The target was the mycothiol-dependent maleylpyruvate isomerase metal-binding domain-containing protein from Micrococcales.

Target sequence: MSPITTAPQDLAELTAAYSHTVQAIVDLGHSLREGDEELATDCPGWSVKDQFAHVVSLEAWVQGETVPDIDVRGRAHVKSGLGAVVEKFLESRRDRSLEELLEELDSLSTARIAHLGAETTSPDDPALGPFGPTTLLGLMQNRVFDLWVHEQDIRGAIGRPGNLDSPGAALTVQTLFAALPRAVARTAQVPPGEAVILDLTGPVIGRAGVRVEERDGKPHGIPLFSGGSEDTAEHAPVVATTITLSTQAATRRAAGRIATADTHYTVVGDEDVARRVLDALVIAP

Starting minibinder sequence: GKFEPMKKAYLEFVEWDLEFLKDEMPETYNLFSSMNYKEKIDYVEKNYPKLLEVFSELYGYPPRT

Predicted complex (target, then binder):
Amino acid sequence: MSPITTAPQDLAELTAAYSHTVQAIVDLGHSLREGDEELATDCPGWSVKDQFAHVVSLEAWVQGETVPDIDVRGRAHVKSGLGAVVEKFLESRRDRSLEELLEELDSLSTARIAHLGAETTSPDDPALGPFGPTTLLGLMQNRVFDLWVHEQDIRGAIGRPGNLDSPGAALTVQTLFAALPRAVARTAQVPPGEAVILDLTGPVIGRAGVRVEERDGKPHGIPLFSGGSEDTAEHAPVVATTITLSTQAATRRAAGRIATADTHYTVVGDEDVARRVLDALVIAP
Amino acid sequence: GKFEPMKKAYLEFVEWDLEFLKDEMPETYNLFSSMNYKEKIDYVEKNYPKLLEVFSELYGYPPRT
């Protein structure tokens, strides 16, 4: 593993990241201690075993399994149609043993990797994912991201942090940085003329900034640090808020797993702006 | 093929989300509720990407997967 991890971009890199993340999940499953399966996770209503069942069921779904005919109404954590479908797939696997789930994951991931490596396969091939029609490239970006986030759900619950410097971690950081302009300018409503900087301390080290400006009477977030030596101080005084936190804190907050109030971060600038931006930074349910 | 199982899942998506958002989208909810199964499938096939964009905006982001 290189000491500097970059986000996977092409289908081959995504295939490697997918294989790496699936293997990490399988290894966690084989290393669980007595009682670990029943531990609660940061996903309300889901135990550690449920996390494995979910991972398997989502792979089955995107490989063509029909949504089960199971009633999930009234479950407190089911808040949308996607959540309901996900819960139905999960429920269909709740009576399986962990060993059976890991065997199914091995089978589904092997089939996926064989498909991704076929000579006739293109990143532009049409695909269907949990959020509708996409390309095979787009599907695999989603699958690696989702797998890594659920790996972290397992690791958090069992107290075994890891893979925070992996390709899945880097992809998740890239995703949250891409979401930052909209989160700052529209959702958090940071005023025009202000800037927000998100500074990750690692192990995926990164820095993203957004300057809010008004275009046609509407706020727009303009990404900073586009690779030049430009400094916002050279153009006009900028009220800036810098939010500094670890890769783990940023990705757990952005995945909706921990509230901003429970997230460890430091601020230089406006504390209220920082809180609003972290609240707004949501890239997974 | 592989699209038919996904279409059924998307129909369940739309049914659930319109029920949850009926106060925000009452005309769409009422129209959809008046359809039979075949009409609902046809509607979803035609409108799912647009509906997903609207649902995502009203939620702020889709629920966890």

Every structure and binding outcome described here was computed rather than measured.

## Trial 1: E45M and P63L

The swaps replaced binder Glu45, in helix 3, and Pro63, in the tail loop. Their contacts were unknown because the starting design could not be placed reliably. With both swaps, predicted binding rose sharply, and the variant became the baseline. Met45 rested on target Leu128, while Leu63 only grazed target Ser80, Leu82, Phe131 and Ala284. Methionine plausibly suited a leucine neighbour better than a carboxylate did, but neither swap was tested alone.

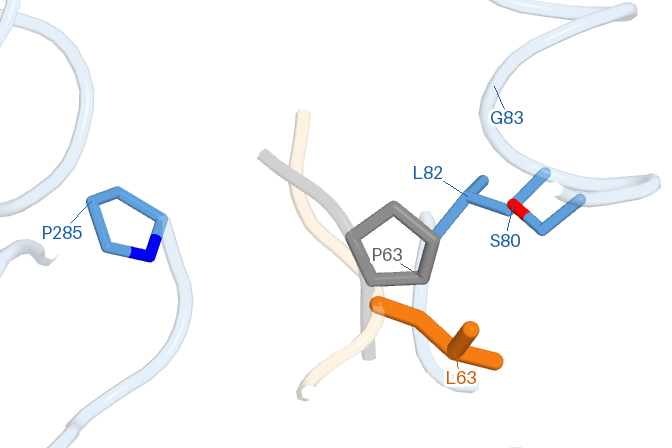
P63L, with the old side chain gray, the new one orange, and target Ser80, Leu82, Gly83 and Pro285 blue. These views use one predicted model apiece and draw its polar contacts as dashes; a bond that most other predictions lack is treated as absent in the text.

## Trial 2: Y10E and L63K

Binder Tyr10, in helix 1, lay against target Leu128, Gly129 and Gly132 and hydrogen-bonded to the Gly129 backbone; Leu63 made only glancing contacts. Predicted affinity following both swaps turned out far lower. No dependable pose remained, so any penalty for placing charges near nonpolar surfaces was conjecture.

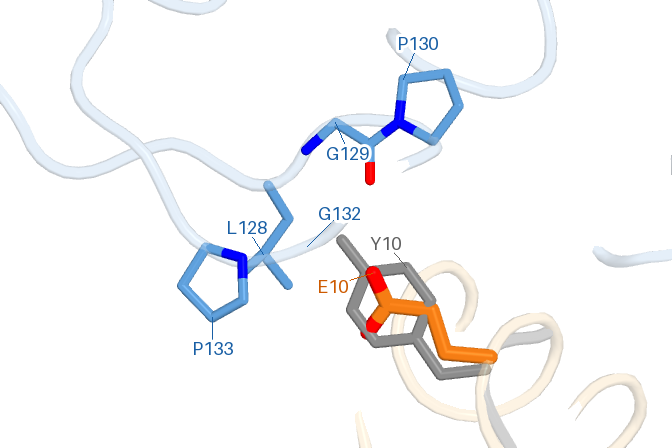
Y10E, laid onto the earlier pose, beside target Leu128, Gly129 and Gly132.

## Trial 3: Y59F

Binder Tyr59, in helix 3, leaned on target Ser80. Taken alone, Y59F was predicted to bind less tightly than the baseline. Phe59 merely brushed target Lys79 and Ser80, suggesting that the hydroxyl had helped seat the ring against this polar loop.

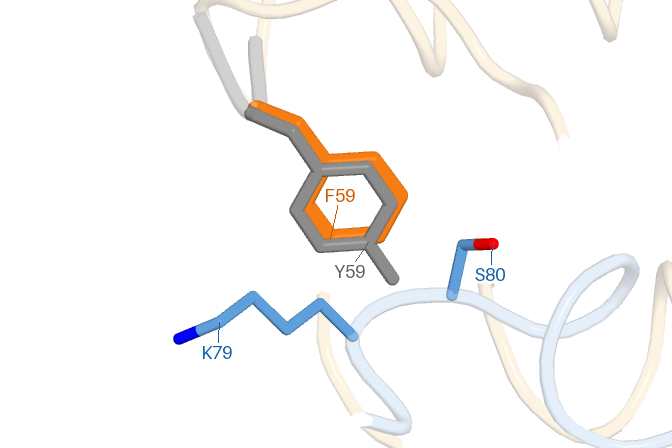
Y59F beside target Lys79 and Ser80.

## Trial 4: E12W and Y59Q

Binder Glu12, in helix 1, touched target Val67 and formed a salt bridge with Lys88, while Tyr59 met target Ser80. The modelled complex bearing both swaps was much looser than the baseline. Trp12 covered target Gly81, Ala84, Val85 and Lys88, and Gln59 scarcely reached the target. The added packing apparently could not repay the loss of the charge pair and the tyrosine.

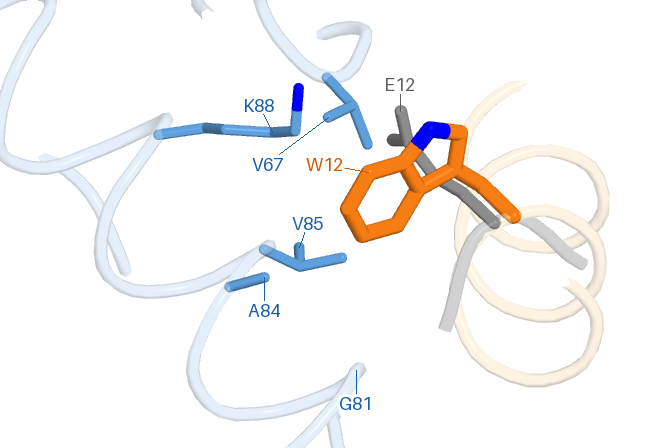
E12W among target Val67, Gly81, Ala84, Val85 and Lys88.

## Trial 5: W16E and Y59E

Binder Trp16, in helix 1, spanned target Arg73, Val78, Ser80, Gly81 and Ala84, sharing Ser80 with binder Tyr59. The double glutamate variant performed far worse than the baseline in the predictions. Glu16 formed salt bridges with target Arg73 and Lys88 but packed only against Ala84; Glu59 still met target Ser80. Charge pairs were probably a poor substitute for broad aromatic surfaces.

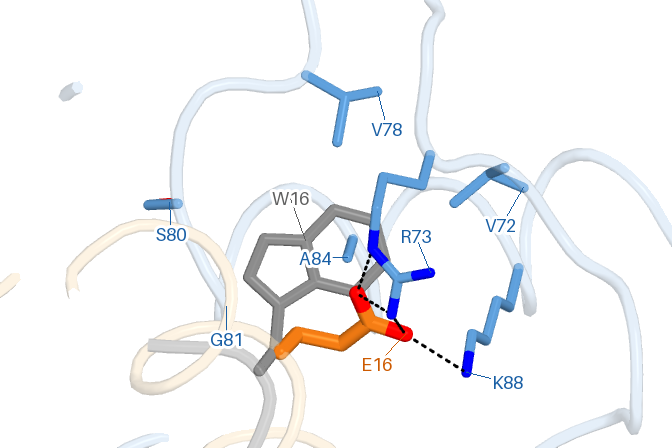
W16E near target Arg73, Val78, Ala84 and Lys88.

## Trial 6: Y59Q and P62Y

Binder Tyr59 contacted target Ser80, and Pro62, in the tail, sat on target Val282. The sequence containing both swaps was predicted to bind more loosely. Gln59 only skimmed the target, Tyr62 found no lasting partner, and binder Tyr61 and Thr65 lost hydrogen bonds to target Lys79 and His54, respectively. Proline's rigidity may have helped organize the tail.

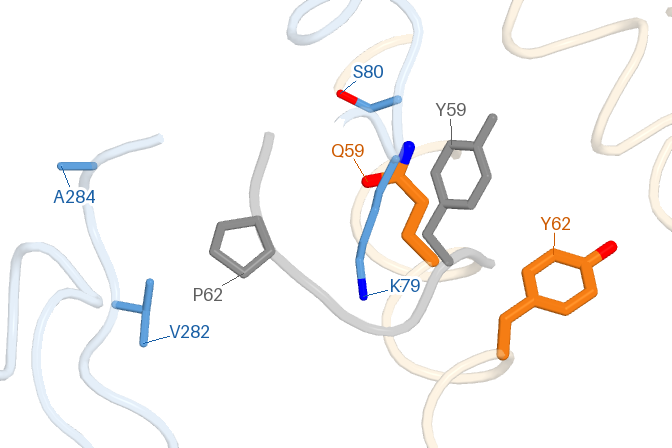
Y59Q and P62Y with target Lys79, Ser80, Val282 and Ala284.

## Trial 7: F20E and E53I

Neither binder Phe20, in helix 1, nor Glu53, in helix 3, touched the target consistently. Given both swaps, predicted binding rose, and the variant became the baseline. Glu20 formed a salt bridge with target Arg73, while Ile53 stayed out of contact and binder Trp16 gained target Val72. A charge pair added beside intact aromatic packing was a plausible cause, although Ile53 could have helped indirectly.

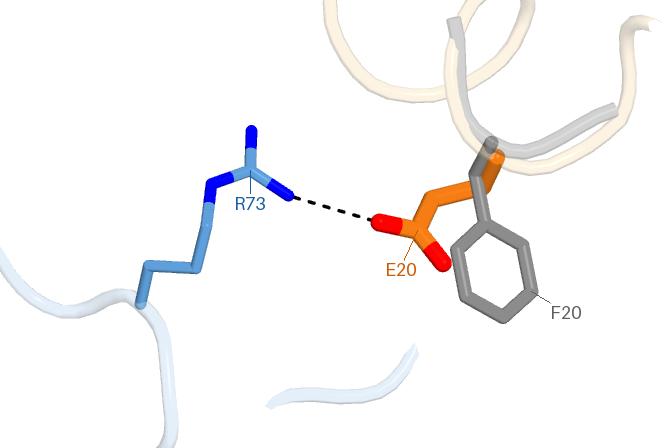
F20E beside target Arg73.

## Trial 8: P5I

Binder Pro5, early in helix 1, rested on target Gly64 and Thr66. Computed affinity following P5I turned out lower. Ile5 kept both partners, so local contacts did not explain the decline. Changes elsewhere, including a lost hydrogen bond from binder Arg64 to target Ala254, suggested a shift in seating.

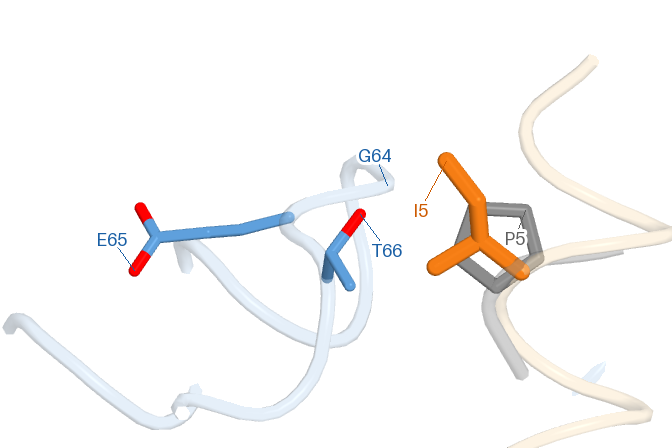
P5I beside target Gly64, Glu65 and Thr66.

## Trial 9: L63R

Binder Leu63 lightly touched target Ser80, Leu82 and Phe131. On its own, L63R was expected to bind far less tightly than the baseline. Arg63 just reached target Pro285, and its binder neighbours Tyr61 and Arg64 lost hydrogen bonds to the target backbone. A long cationic side chain here may have unsettled the tail, consistent with the lysine variant in trial 2.

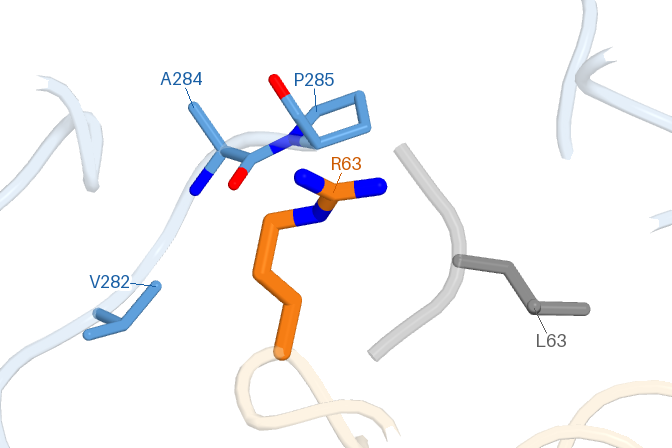
L63R near target Val282, Ala284 and Pro285, with the old binder laid onto the new pose.

## Trial 10: M45F and T65Y

Binder Met45 lay on target Leu128. The terminal Thr65 nestled among target Leu58, Leu82, Val86, Pro130 and Phe131, hydrogen-bonding to Asp146 and, through its backbone, to His54 and His150. The modelled complex with both swaps was far looser. Phe45 kept target Leu128 and added Pro133, but Tyr65 moved to target Asn142, Thr175 and Ile283. Tyrosine was probably too large for the threonine's pocket, though a cost from Phe45 was not excluded.

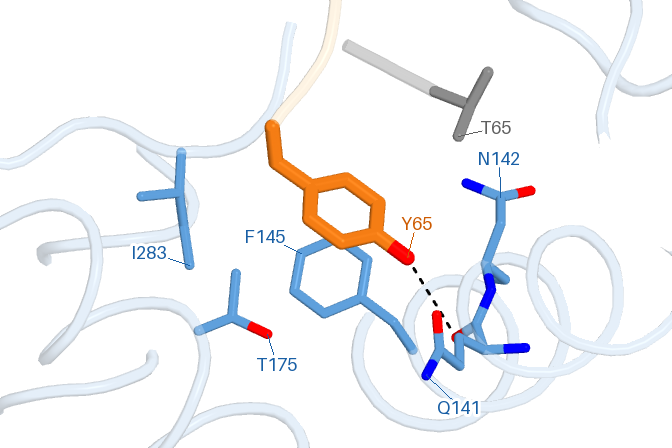
T65Y near target Asn142, Thr175 and Ile283, with the old binder laid onto the new pose.

## Trial 11: W16N and T65V

Binder Trp16 covered its broad patch, now including target Val72, and Thr65 occupied its pocket. Against the target, the doubly swapped variant was predicted to perform far worse. Asn16 hardly reached target Gly81; Val65 touched target Leu58 and Phe131 but made none of threonine's hydrogen bonds. Lost ring surface and lost polar anchoring could both have contributed.

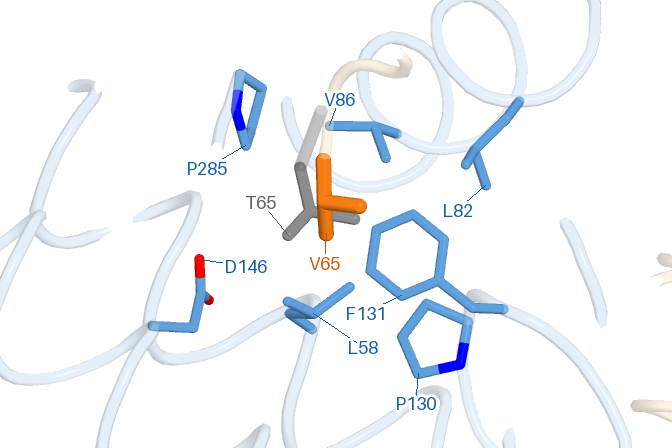
T65V among target Leu58, Leu82, Phe131 and Asp146.

## Trial 12: M6L and Y10R

In helix 1, binder Met6 contacted target Trp61, Val62, Leu128 and Gly129, while Tyr10 hydrogen-bonded to the target backbone at Gly129 and Gly132. The sequence containing both swaps bound much more loosely in the predictions. Leu6 lost target Gly129, and Arg10 kept the bond to that residue but lost target Gly132. Together with trial 2, this suggested that the glycine-rich loop preferred a flat ring to a flexible, charged chain, although position 10 never changed alone.

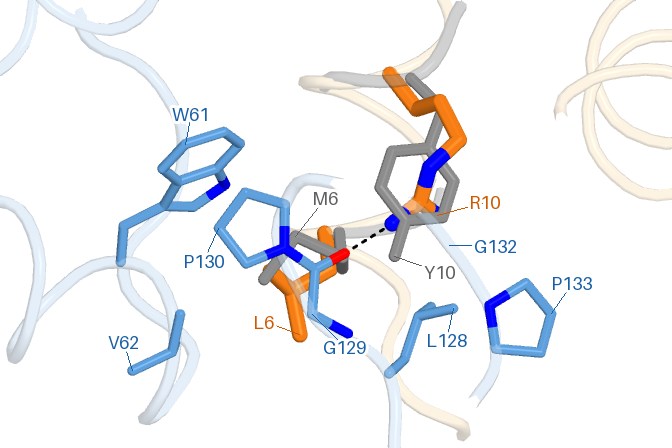
M6L and Y10R with target Trp61, Val62, Leu128, Gly129 and Gly132.

## Trial 13: D17Q

Binder Asp17, in helix 1, hydrogen-bonded to the backbone of target Gly81. Given D17Q, predicted binding dropped steeply. Gln17 kept that bond and added contact with target Ser80, but binder Arg64 lost its hold on target Ala254 and Ala255. Gly81 lay at the start of a target helix, where exposed backbone amides may have favored a short, negatively charged partner.

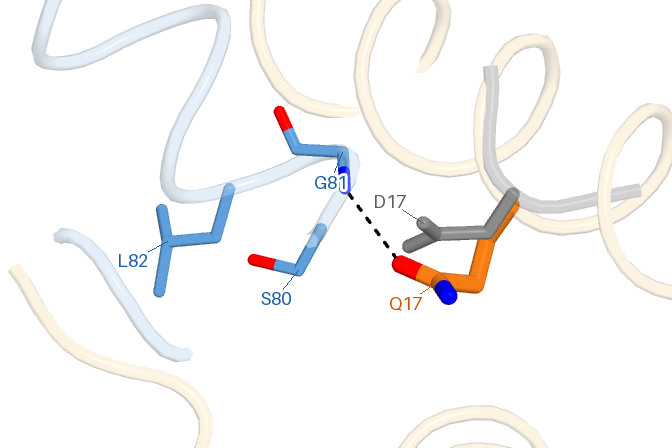
D17Q beside target Ser80, Gly81 and Leu82.

## Trial 14: F13I

Binder Phe13, in helix 1, pressed against target Trp61, Gly81, Leu82 and Val85. Predicted affinity following F13I turned out far higher, making this variant the baseline. Ile13 kept the same partners, while binder Glu12 gained target Val85 and binder Pro49 gained target Pro133; contacts with target Thr66, Val67 and Val72 lapsed. The smaller, branched side chain perhaps let the helices settle more closely onto this hydrophobic patch.

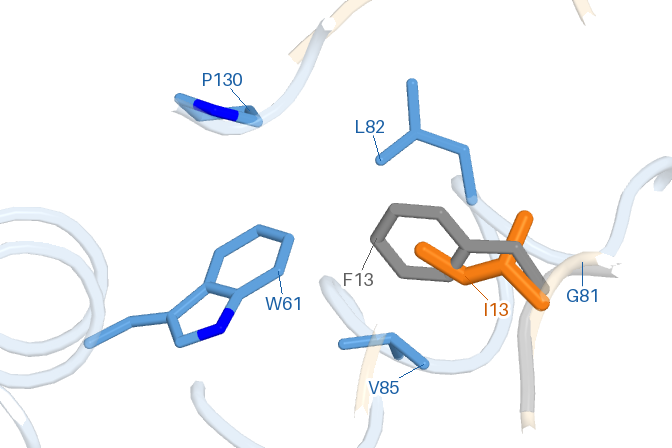
F13I among target Trp61, Gly81, Leu82 and Val85.

## Trial 15: K7Y and D17S

Binder Lys7, in helix 1, grazed target Leu128, and Asp17 bonded to target Gly81. The variant with both swaps was expected to bind less tightly than the baseline. Tyr7 settled on target Leu128 and Ser17 preserved the hydrogen bond, but binder Phe3, Met6 and Tyr10 each lost an interaction. Crowding by the new ring, or removal of the charge as in trial 13, could have been responsible.

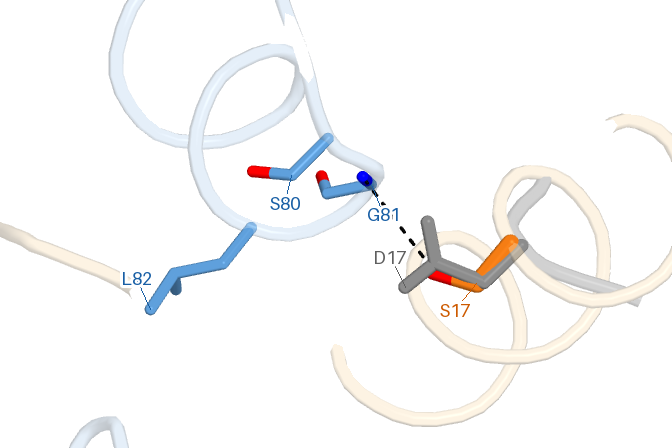
D17S beside target Ser80, Gly81 and Leu82.

## Trial 16: W16F and M45V

Binder Trp16 lay across target Arg73, Val78, Ser80, Gly81 and Ala84, and Met45 met target Leu128. The modelled complex bearing both swaps was about as tight as the baseline, which was retained. Phe16 kept target Ser80, Gly81 and Ala84, while Val45 only brushed target Pro133. Unless the swaps offset each other, a smaller ring sufficed at position 16 and methionine was dispensable at 45.

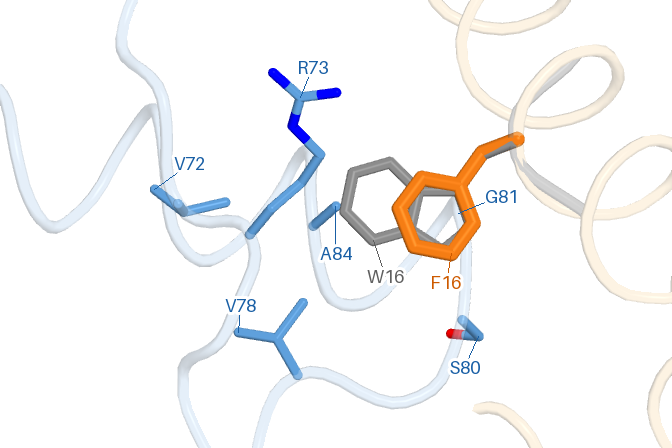
W16F near target Arg73, Val78, Ser80, Gly81 and Ala84.

## What the predictions favored

The best design carried F13I, F20E, E45M, E53I and P63L, and was predicted to bind far better than the start, in a well-defined pose.

Final sequence: GKFEPMKKAYLEIVEWDLEELKDEMPETYNLFSSMNYKEKIDYVMKNYPKLLIVFSELYGYPLRT

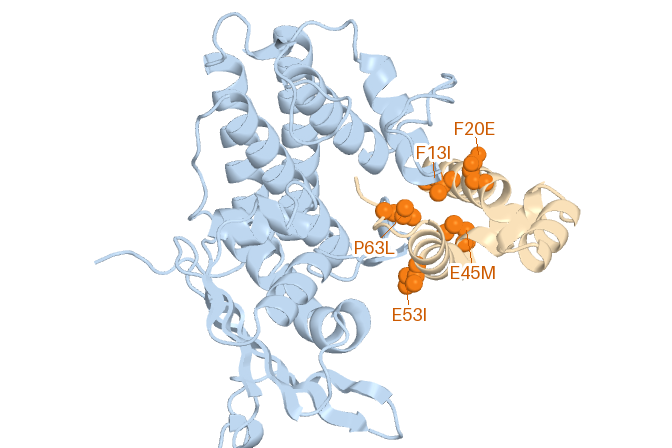
The whole final complex, with the target pale blue, the binder pale orange and the side chains that differ from the start as orange spheres.

Along binder helix 1, the predictions most clearly favored isoleucine over phenylalanine at position 13, against target Trp61, Leu82 and Val85, aspartate at 17 facing target Gly81, and proline at 5. Paired swaps also pointed to an aromatic ring at 16, methionine at 6 and tyrosine at 10 near target Leu128, and glutamate at 12 opposite target Lys88. Support for glutamate at 20 was less certain, since its salt bridge was absent from the final model.

Beyond that helix, they favored a nonpolar residue at binder position 45, tyrosine at 59, and a tail with proline at 62, leucine at 63 and a small, hydrogen-bonding threonine at 65. They argued against positive charge at 63 and, less directly, against bulk at 65 or trading the rings at 10 and 16 for polar, nonaromatic side chains. Many variants with weaker predicted binding lost the hydrogen bonds from binder Tyr61 or Arg64 to the target backbone, suggesting that these were worth preserving even when a swap lay far from the tail.